Side-chain replacements in a minibinder against an EFTu/EF1A C-terminal domain protein

The target was a translation elongation factor EFTu/EF1A C-terminal domain-containing protein from Bacteroidota.

Target sequence: MVNDLIIIKASLSMKKTEDGGRKSGFLSGYRPSHVFEMPTDLSNLKTYIGDIQFEGQELFYPGETKIVTVRFLRHPAIEKHIRVGQKWFINEGAITLGTGEILEVLT

Starting minibinder sequence: DKYREAAEKIVEAIKNKEDVEVEVDDLTVTHSKLGFLSIVRKAGEGAQYWEVKVKELTPEVAEKVLKLAKESGDEAEEELDEVLKEYQDLQ

Modelled complex:
């Protein structure tokens, strides 16, 4: 189980609510859809599972940028994307709510 | 059981590729035509959130997913992730 995780440190930027982001903040442990490739046909959207961890009991609000840890569930198809400098999207369904950039691969 | 009843509604929507929204206790569970299953658990001003693209679930598995989301906590959330990984649609 634990050996099936890819753990990274990233800079995560969430869109402001007025720019189409979430209406509320989220707690540490947020598990959105992680998207590395945005297809023209959204029925082809590939997503990956991973929780977003950050310190504290406070909310991560729309419009903020924070350093986070992401723990992806390992899948062969995600591995090609896991490198320092890789940018990716944070989605809820087909709606992009934020972006991340990998700063460090921890495992 | 209200969790089984909610689970059966979600499973039917997944089979039919239909939008559905079901509330059970403090959970709001949705499925979309694109195959996204999401679970929101309200926690005061914020929320806990899980989302996975799925192609198929059984009522038993869906019920387990809902109960794990309700239980919350590190161990339950890890188990929830493993169950969702098994049923994830990556295609």
């Amino acid at each position: 189980m634990v050996n099936d995780l890819i753990i990274i440190k990233a800079s995560l930027s969430m869109k402001k609510t007025e720019d189409g982001g979430r209406k509320s903040g989220f707690l540490s442990g947020y598990r959105p859809s992680h998207v590395f490739e945005m297809p023209t046909d959204l029925s082809n959207l590939k997503t990956y599972i991973g929780d977003i961890q950050f310190e504290g009991q406070e909310l991560f609000y729309p419009g903020e940028t924070k350093i986070v840890t992401v723990r992806f569930l390992r899948h062969p198809a995600i591995e090609k994307h896991i490198r320092v400098g890789q940018k990716w999207f944070i989605n809820e369904g087909a709606i992009t709510l934020g972006t991340g950039e990998i700063l460090e691969v921890l495992t | 059981d209200k969790y089984r009843e909610a689970a059966e509604k979600i499973v039917e929507a997944i089979k039919n590729k239909e939008d559905v929204e079901v509330e059970v206790d403090d959970l709001t569970v949705t499925h979309s035509k694109l195959g996204f299953l999401s679970i929101v658990r309200k926690a005061g001003e914020g929320a806990q959130y899980w989302e996975v693209k799925v192609k198929e679930l059984t009522p038993e598995v869906a019920e387990k997913v809902l109960k794990l989301a309700k239980e919350s906590g590190d161990e339950a959330e890890e188990e929830l992730d493993e169950v969702l990984k098994e049923y994830q649609d990556l295609q």

Every structure and outcome here came from prediction, with no affinity measured.

Mutant 1. Tyr49Arg, in the binder's fourth strand, came out about level with the starting design in the prediction. The tyrosine had rested against target Tyr30, Pro32 and Glu92. Arginine gave up Pro32 but formed a salt bridge with Glu92, and the main-chain hydrogen bond to target Arg31 survived. Its positive charge also sat near target Arg22, so repulsion and lost packing may have cancelled the new attraction. The starting design remained the incumbent, the best design so far and the parent of the next mutant.

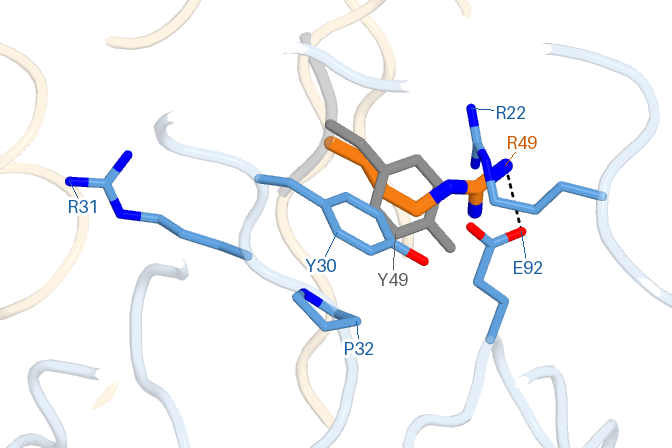
Binder Tyr49Arg beside target Arg22, Tyr30, Pro32 and Glu92, with the old side chain gray, the new one orange and target residues blue. Throughout, dashed lines are the polar contacts of just the one model drawn; the text counts only contacts that most of the models share.

Mutant 2. Lys85Phe, in the binder's third helix, was predicted to improve binding. Lysine had lain against target Leu73 and hydrogen-bonded to the backbone of target Arg74, and phenylalanine kept only the leucine contact. Nearby, binder Leu84 gained contact with target Ile49 as binder Val52 lost it, binder Asp81 left target Leu73, and binder Gln88 lost its bond to the backbone of target Thr47. A nonpolar ring probably suited the hydrophobic surface around Leu73 better than a charged side chain did. This mutant became the incumbent.

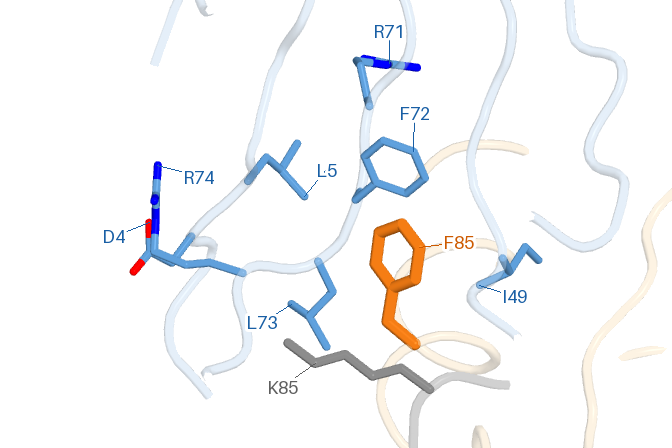
Binder Lys85Phe with target Leu5, Ile49, Phe72, Leu73 and Arg74.

Mutant 3. Phe36Ala, in the binder's third strand, left predicted binding essentially unchanged. The ring had touched target Leu45, Thr47 and Gly93, whereas alanine made no lasting contact with the target. The contacts did not explain why so large a loss of bulk was tolerated, but a residue can evidently sit in an interface without contributing much to the prediction. The incumbent kept Phe36.

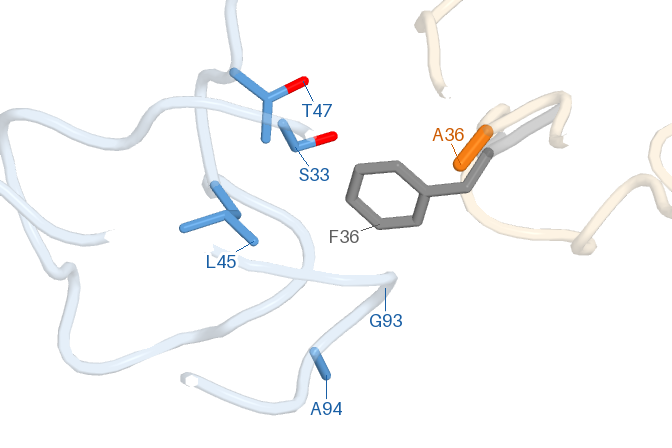
Binder Phe36Ala with target Leu45, Thr47 and Gly93.

Mutant 4. With Trp50Phe, in the fourth strand, the binder scored below the incumbent. Both rings leaned on target Arg31, while elsewhere binder Phe85 gained target Arg74 and binder Leu84 lost target Ile49. Tryptophan offers an arginine a broader, more electron-rich face than phenylalanine does, so the same contact may have been worth less with the smaller ring. Trp50 stayed.

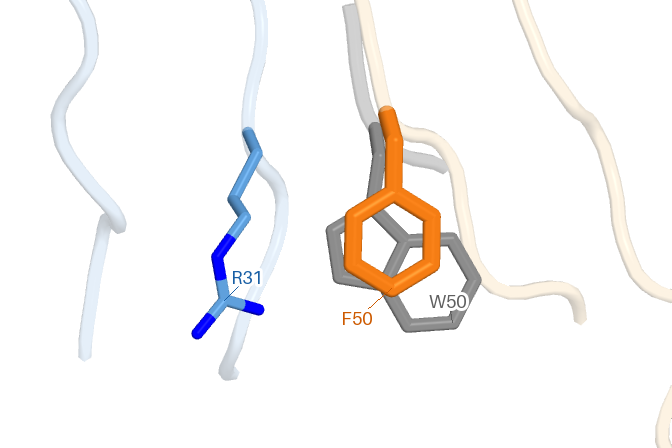
Binder Trp50Phe next to target Arg31.

Mutant 5. Asp81Glu, in the third helix, came out far behind in the prediction. Aspartate had both nestled against target Arg31 and formed a salt bridge with it, despite lying near the like charge of target Asp51. Glutamate kept the bridge and the unfavorable neighbor but lost the close packing, and binder Leu84 again lost target Ile49. With the charge unchanged, the likely problem was geometry: an extra methylene group may not have fitted this spot. The replacement was dropped.

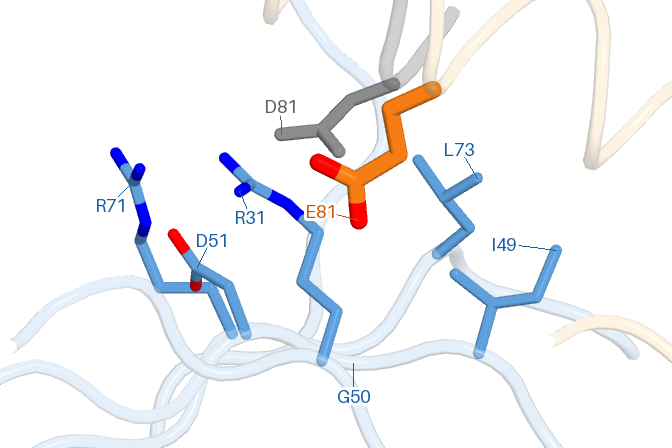
Binder Asp81Glu with target Arg31, Ile49, Asp51 and Leu73.

Mutant 6. Gln88Tyr, in the loop after the third helix, was predicted to impair binding. In the incumbent, glutamine hydrogen-bonded to the backbone of target Ile49. Tyrosine bonded to the backbone of target Thr47 instead and spread over Thr47, Ile49 and His75, while binder Val52 took over from Leu84 against target Ile49. The wider contact apparently did not make up for the glutamine's hydrogen bond and the arrangement around it, and Gln88 was retained.

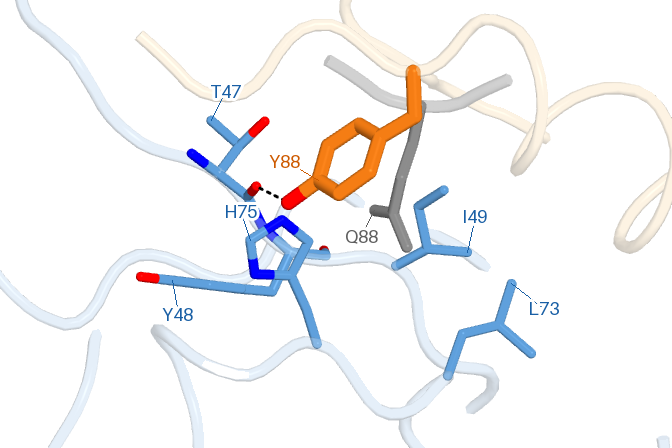
Binder Gln88Tyr with target Thr47, Ile49 and His75.

Mutant 7. The Tyr49Ile mutant was predicted to bind worse than the incumbent. Isoleucine preserved the fourth strand's main-chain bond to target Arg31 and still touched target Tyr30, but it no longer reached Pro32 or Glu92. A new bond from binder Gln48 to the backbone of target Gly29 did not compensate. Since arginine had also lost Pro32 without a net penalty, the failure to reach Glu92 was a plausible reason for the difference. The incumbent was unchanged.

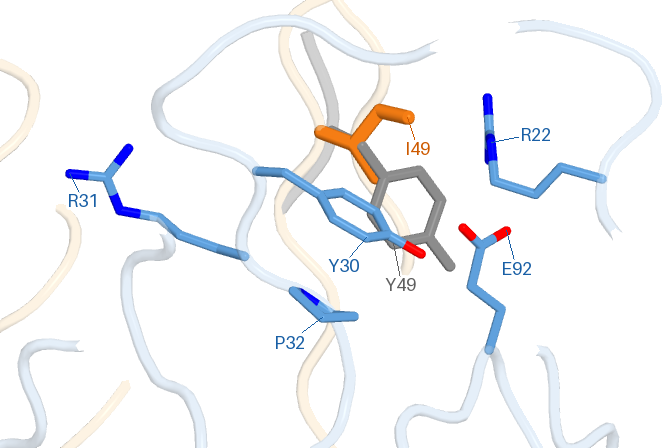
Binder Tyr49Ile with target Tyr30, Pro32 and Glu92.

Mutant 8. Val52Glu, further along the fourth strand, scored below the incumbent. Valine had no persistent target contact in that design, whereas glutamate hydrogen-bonded to target Thr47 and lay against target Ile49. Contacts along the binder's helix shifted too, with Asp81 and Phe85 gaining some and Leu84 losing target Ile49. A carboxylate is costly to strip of water, and placing one beside a hydrophobic residue without a positive partner may have outweighed the gains. Valine was kept.

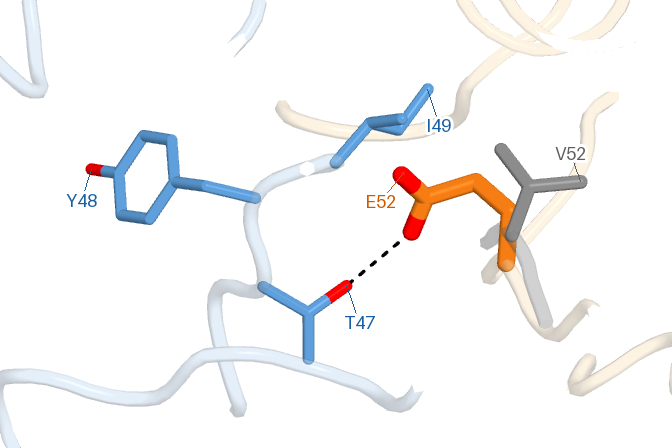
Binder Val52Glu with target Thr47, Tyr48 and Ile49.

Mutant 9. Leu34Ile, in the loop before the third strand, came out behind in the prediction. Leucine had sat against target Ser43, but isoleucine only grazed target Leu42 and Ala94. The two side chains match in size and are similarly hydrophobic, which pointed to shape as the cause: branching next to the backbone probably gave a looser fit. Leu34 remained in place.

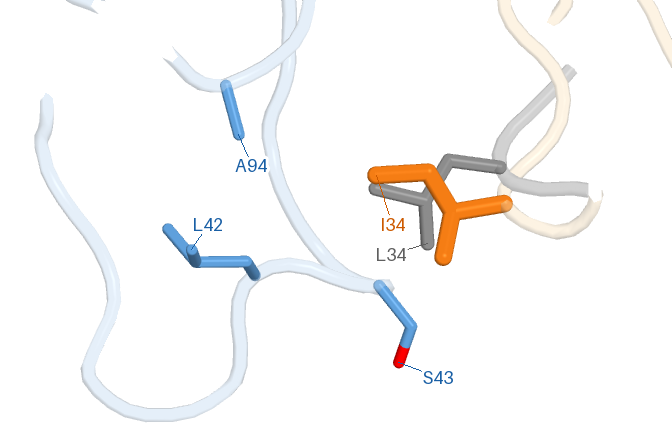
Binder Leu34Ile with target Leu42, Ser43 and Ala94.

Mutant 10. Phe36Arg was predicted to impair binding severely. Arginine stayed against target Thr47 and hydrogen-bonded to it and to the backbone of target Leu45, but the ring's packing with Leu45 and Gly93 disappeared. Binder Lys53 also lost its own bond to that Leu45 backbone. Because alanine had been tolerated here, removal of the ring could hardly account for the result. More likely the arginine itself did harm, by bringing a charge into a partly nonpolar site and competing with Lys53. It was not carried forward.

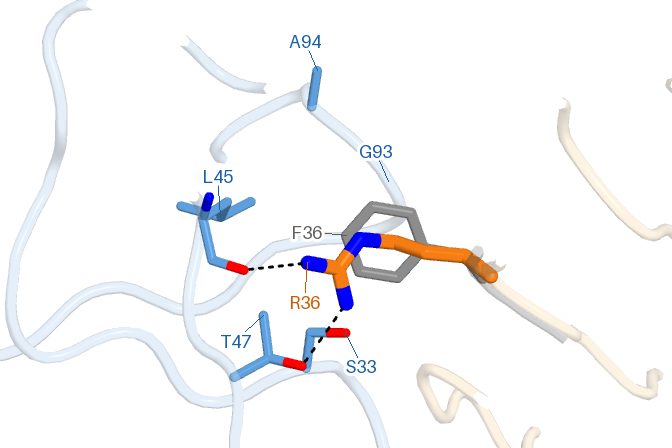
Binder Phe36Arg with target Leu45, Thr47 and Gly93.

Mutant 11. Tyr49Phe came out ahead in the prediction. Phenylalanine met target Tyr30, Pro32 and Glu92 just as tyrosine had, and it kept the main-chain bond to target Arg31, so the contacts alone did not explain the gain. One possibility was that the tyrosine hydroxyl, which made no hydrogen bond to the target, cost something to bury. This mutant, carrying Tyr49Phe/Lys85Phe, became the incumbent.

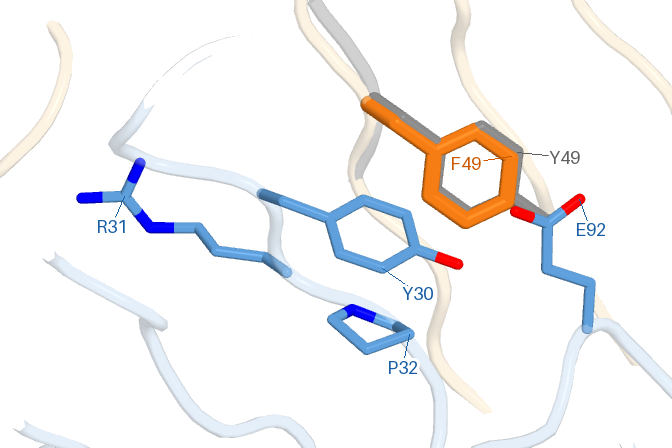
Binder Tyr49Phe with target Tyr30, Arg31, Pro32 and Glu92.

Mutant 12. Gln88Ile scored below the new incumbent. Isoleucine touched target Ile49, but its side chain could not supply the hydrogen bond that glutamine had made to that residue's backbone. Binder Val52 and Asp81 also met target Ile49 as Leu84 left it. Even with a new salt bridge from binder Glu78 to target Arg71, and with binder Asp81 no longer close to target Asp51, the balance was unfavorable. This again suggested that the glutamine's bond mattered, and Gln88 stayed.

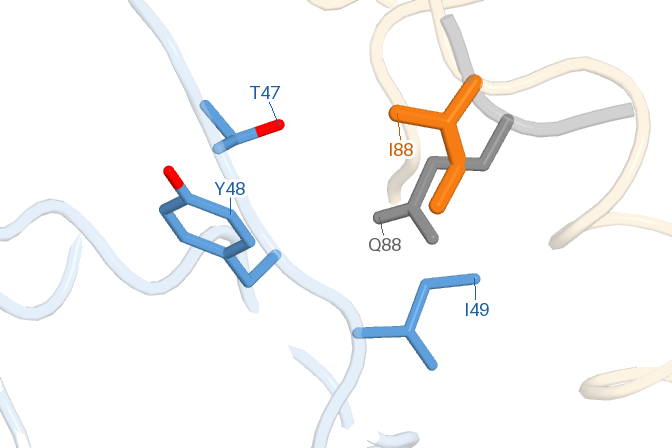
Binder Gln88Ile with target Thr47, Tyr48 and Ile49.

Mutant 13. With Phe85Ile, in the third helix, the design was predicted to bind worse. In this incumbent the ring lay against target Leu73 and His75, and isoleucine kept Leu73 while exchanging His75 for target Ile49. Hydrophobic character alone therefore seemed insufficient, and the reach or flat face of the ring probably counted as well. The incumbent kept Phe85.

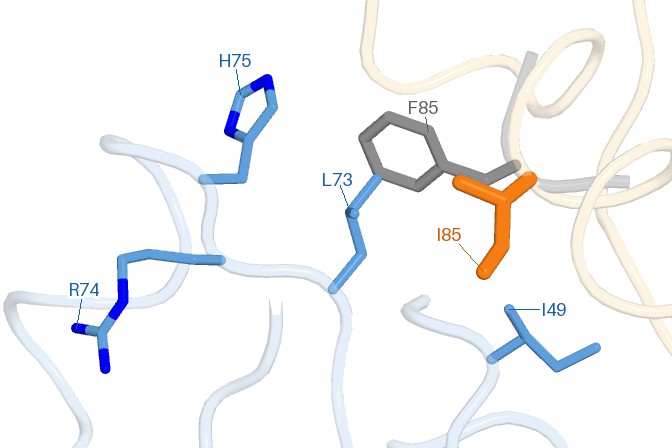
Binder Phe85Ile with target Ile49, Leu73 and His75.

Mutant 14. Phe85Asp came out behind the incumbent in the prediction. Aspartate still touched target Leu73 and formed a hydrogen bond with target His75. Binder Asp81 was no longer near target Asp51, but binder Leu84 lost target Ile49. Charges of both signs had now fared worse than phenylalanine at this position, consistent with a patch that favored a large nonpolar partner. The replacement was discarded.

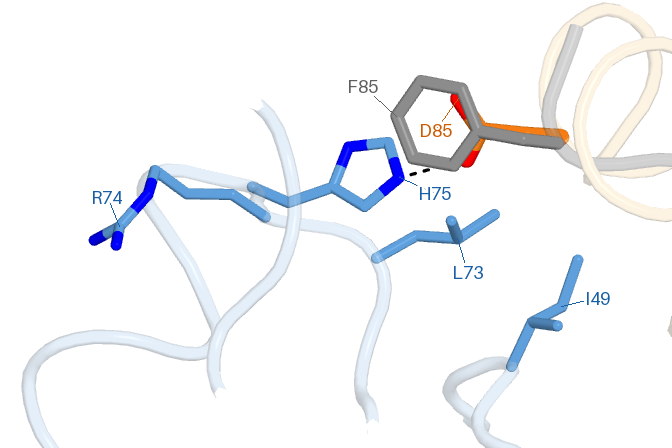
Binder Phe85Asp with target Ile49, Leu73 and His75.

Mutant 15. Gln88Tyr, made this time on the incumbent carrying Phe49, scored far below it. Tyrosine again traded the bond to the backbone of target Ile49 for one to Thr47, and it covered target Thr47, Tyr48, Ile49 and His75. As before, binder Val52 replaced Leu84 against target Ile49, although that swap had also occurred harmlessly with Phe36Ala. The result strengthened the case for the glutamine's hydrogen bond, but the contacts did not show why the penalty was larger this time. The incumbent stood.

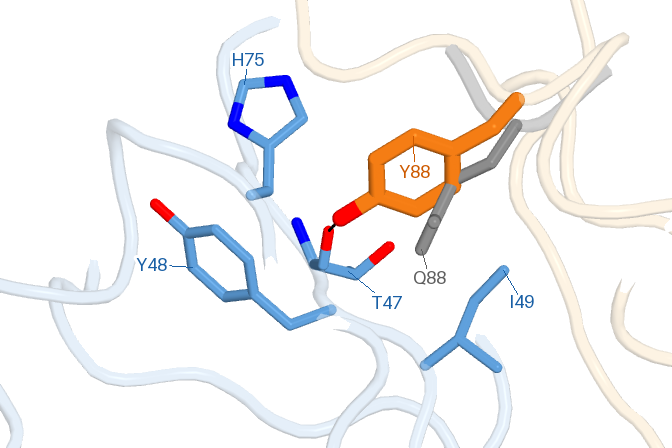
Binder Gln88Tyr with target Thr47, Tyr48, Ile49 and His75.

Mutant 16. The Ala47Glu mutant, altered in the fourth strand, was predicted to bind better. Alanine had only brushed target Phe26 and Leu27. Glutamate formed a salt bridge with target Arg22, and its main chain hydrogen-bonded to that of Leu27. Further away, binder Phe85 gained target Leu5, Ile49 and Phe72, while binder Lys53 lost its bond to the backbone of target Ser43. Unlike the glutamate tried at position 52, this one had a positive partner, and it probably helped to extend the pairing between the two backbones. It was carried forward.

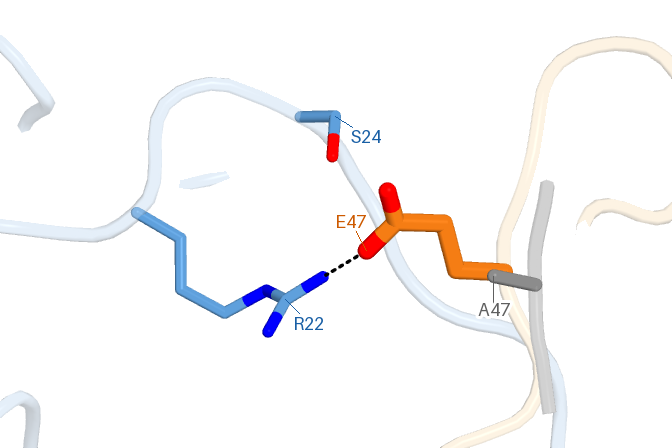
Binder Ala47Glu with target Arg22 and Ser24.

The best design overall was Ala47Glu/Tyr49Phe/Lys85Phe. It came out far ahead of the starting design in the prediction, and its interface was modelled with confidence.

Final sequence: DKYREAAEKIVEAIKNKEDVEVEVDDLTVTHSKLGFLSIVRKAGEGEQFWEVKVKELTPEVAEKVLKLAKESGDEAEEELDEVLFEYQDLQ

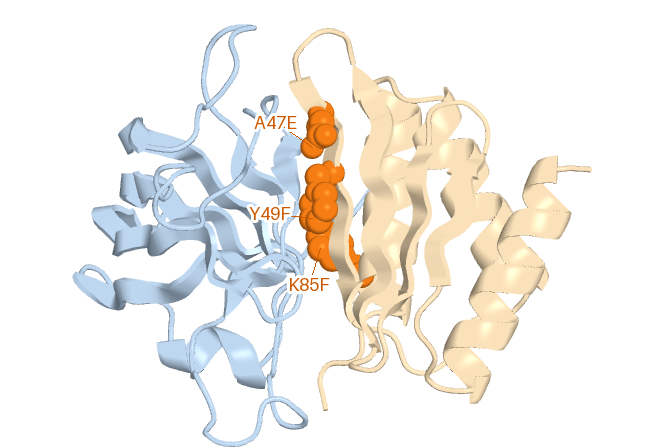
The whole final complex, with the target pale blue, the binder pale orange and the side chains of Ala47Glu/Tyr49Phe/Lys85Phe as orange spheres.

The predictions favored a binder whose fourth strand paired with the target's backbone at Leu27 and Arg31. Along that strand they preferred glutamate at position 47 to meet target Arg22, and phenylalanine at 49 to cover target Tyr30, Pro32 and Glu92. Target Arg31 was best served by tryptophan at binder position 50 and aspartate at 81, where even conservative replacements fell behind. Binder Glu51 and Glu77 also engaged Arg31, but neither was varied, so their importance remained untested.

Beyond that strand, the predictions favored phenylalanine at binder position 85 for the hydrophobic patch around target Leu73, glutamine at 88 to bond with the backbone of target Ile49, and leucine over isoleucine at 34. Binder position 36 accepted phenylalanine or alanine but strongly disfavored arginine. The other choices to avoid were isoleucine at 49, an unpaired negative charge at 52, a charged or smaller side chain at 85, and tyrosine or isoleucine at 88. Several mutants added contacts and still lost ground, so predicted binding seemed to depend more on matching shape and charge than on touching more of the target.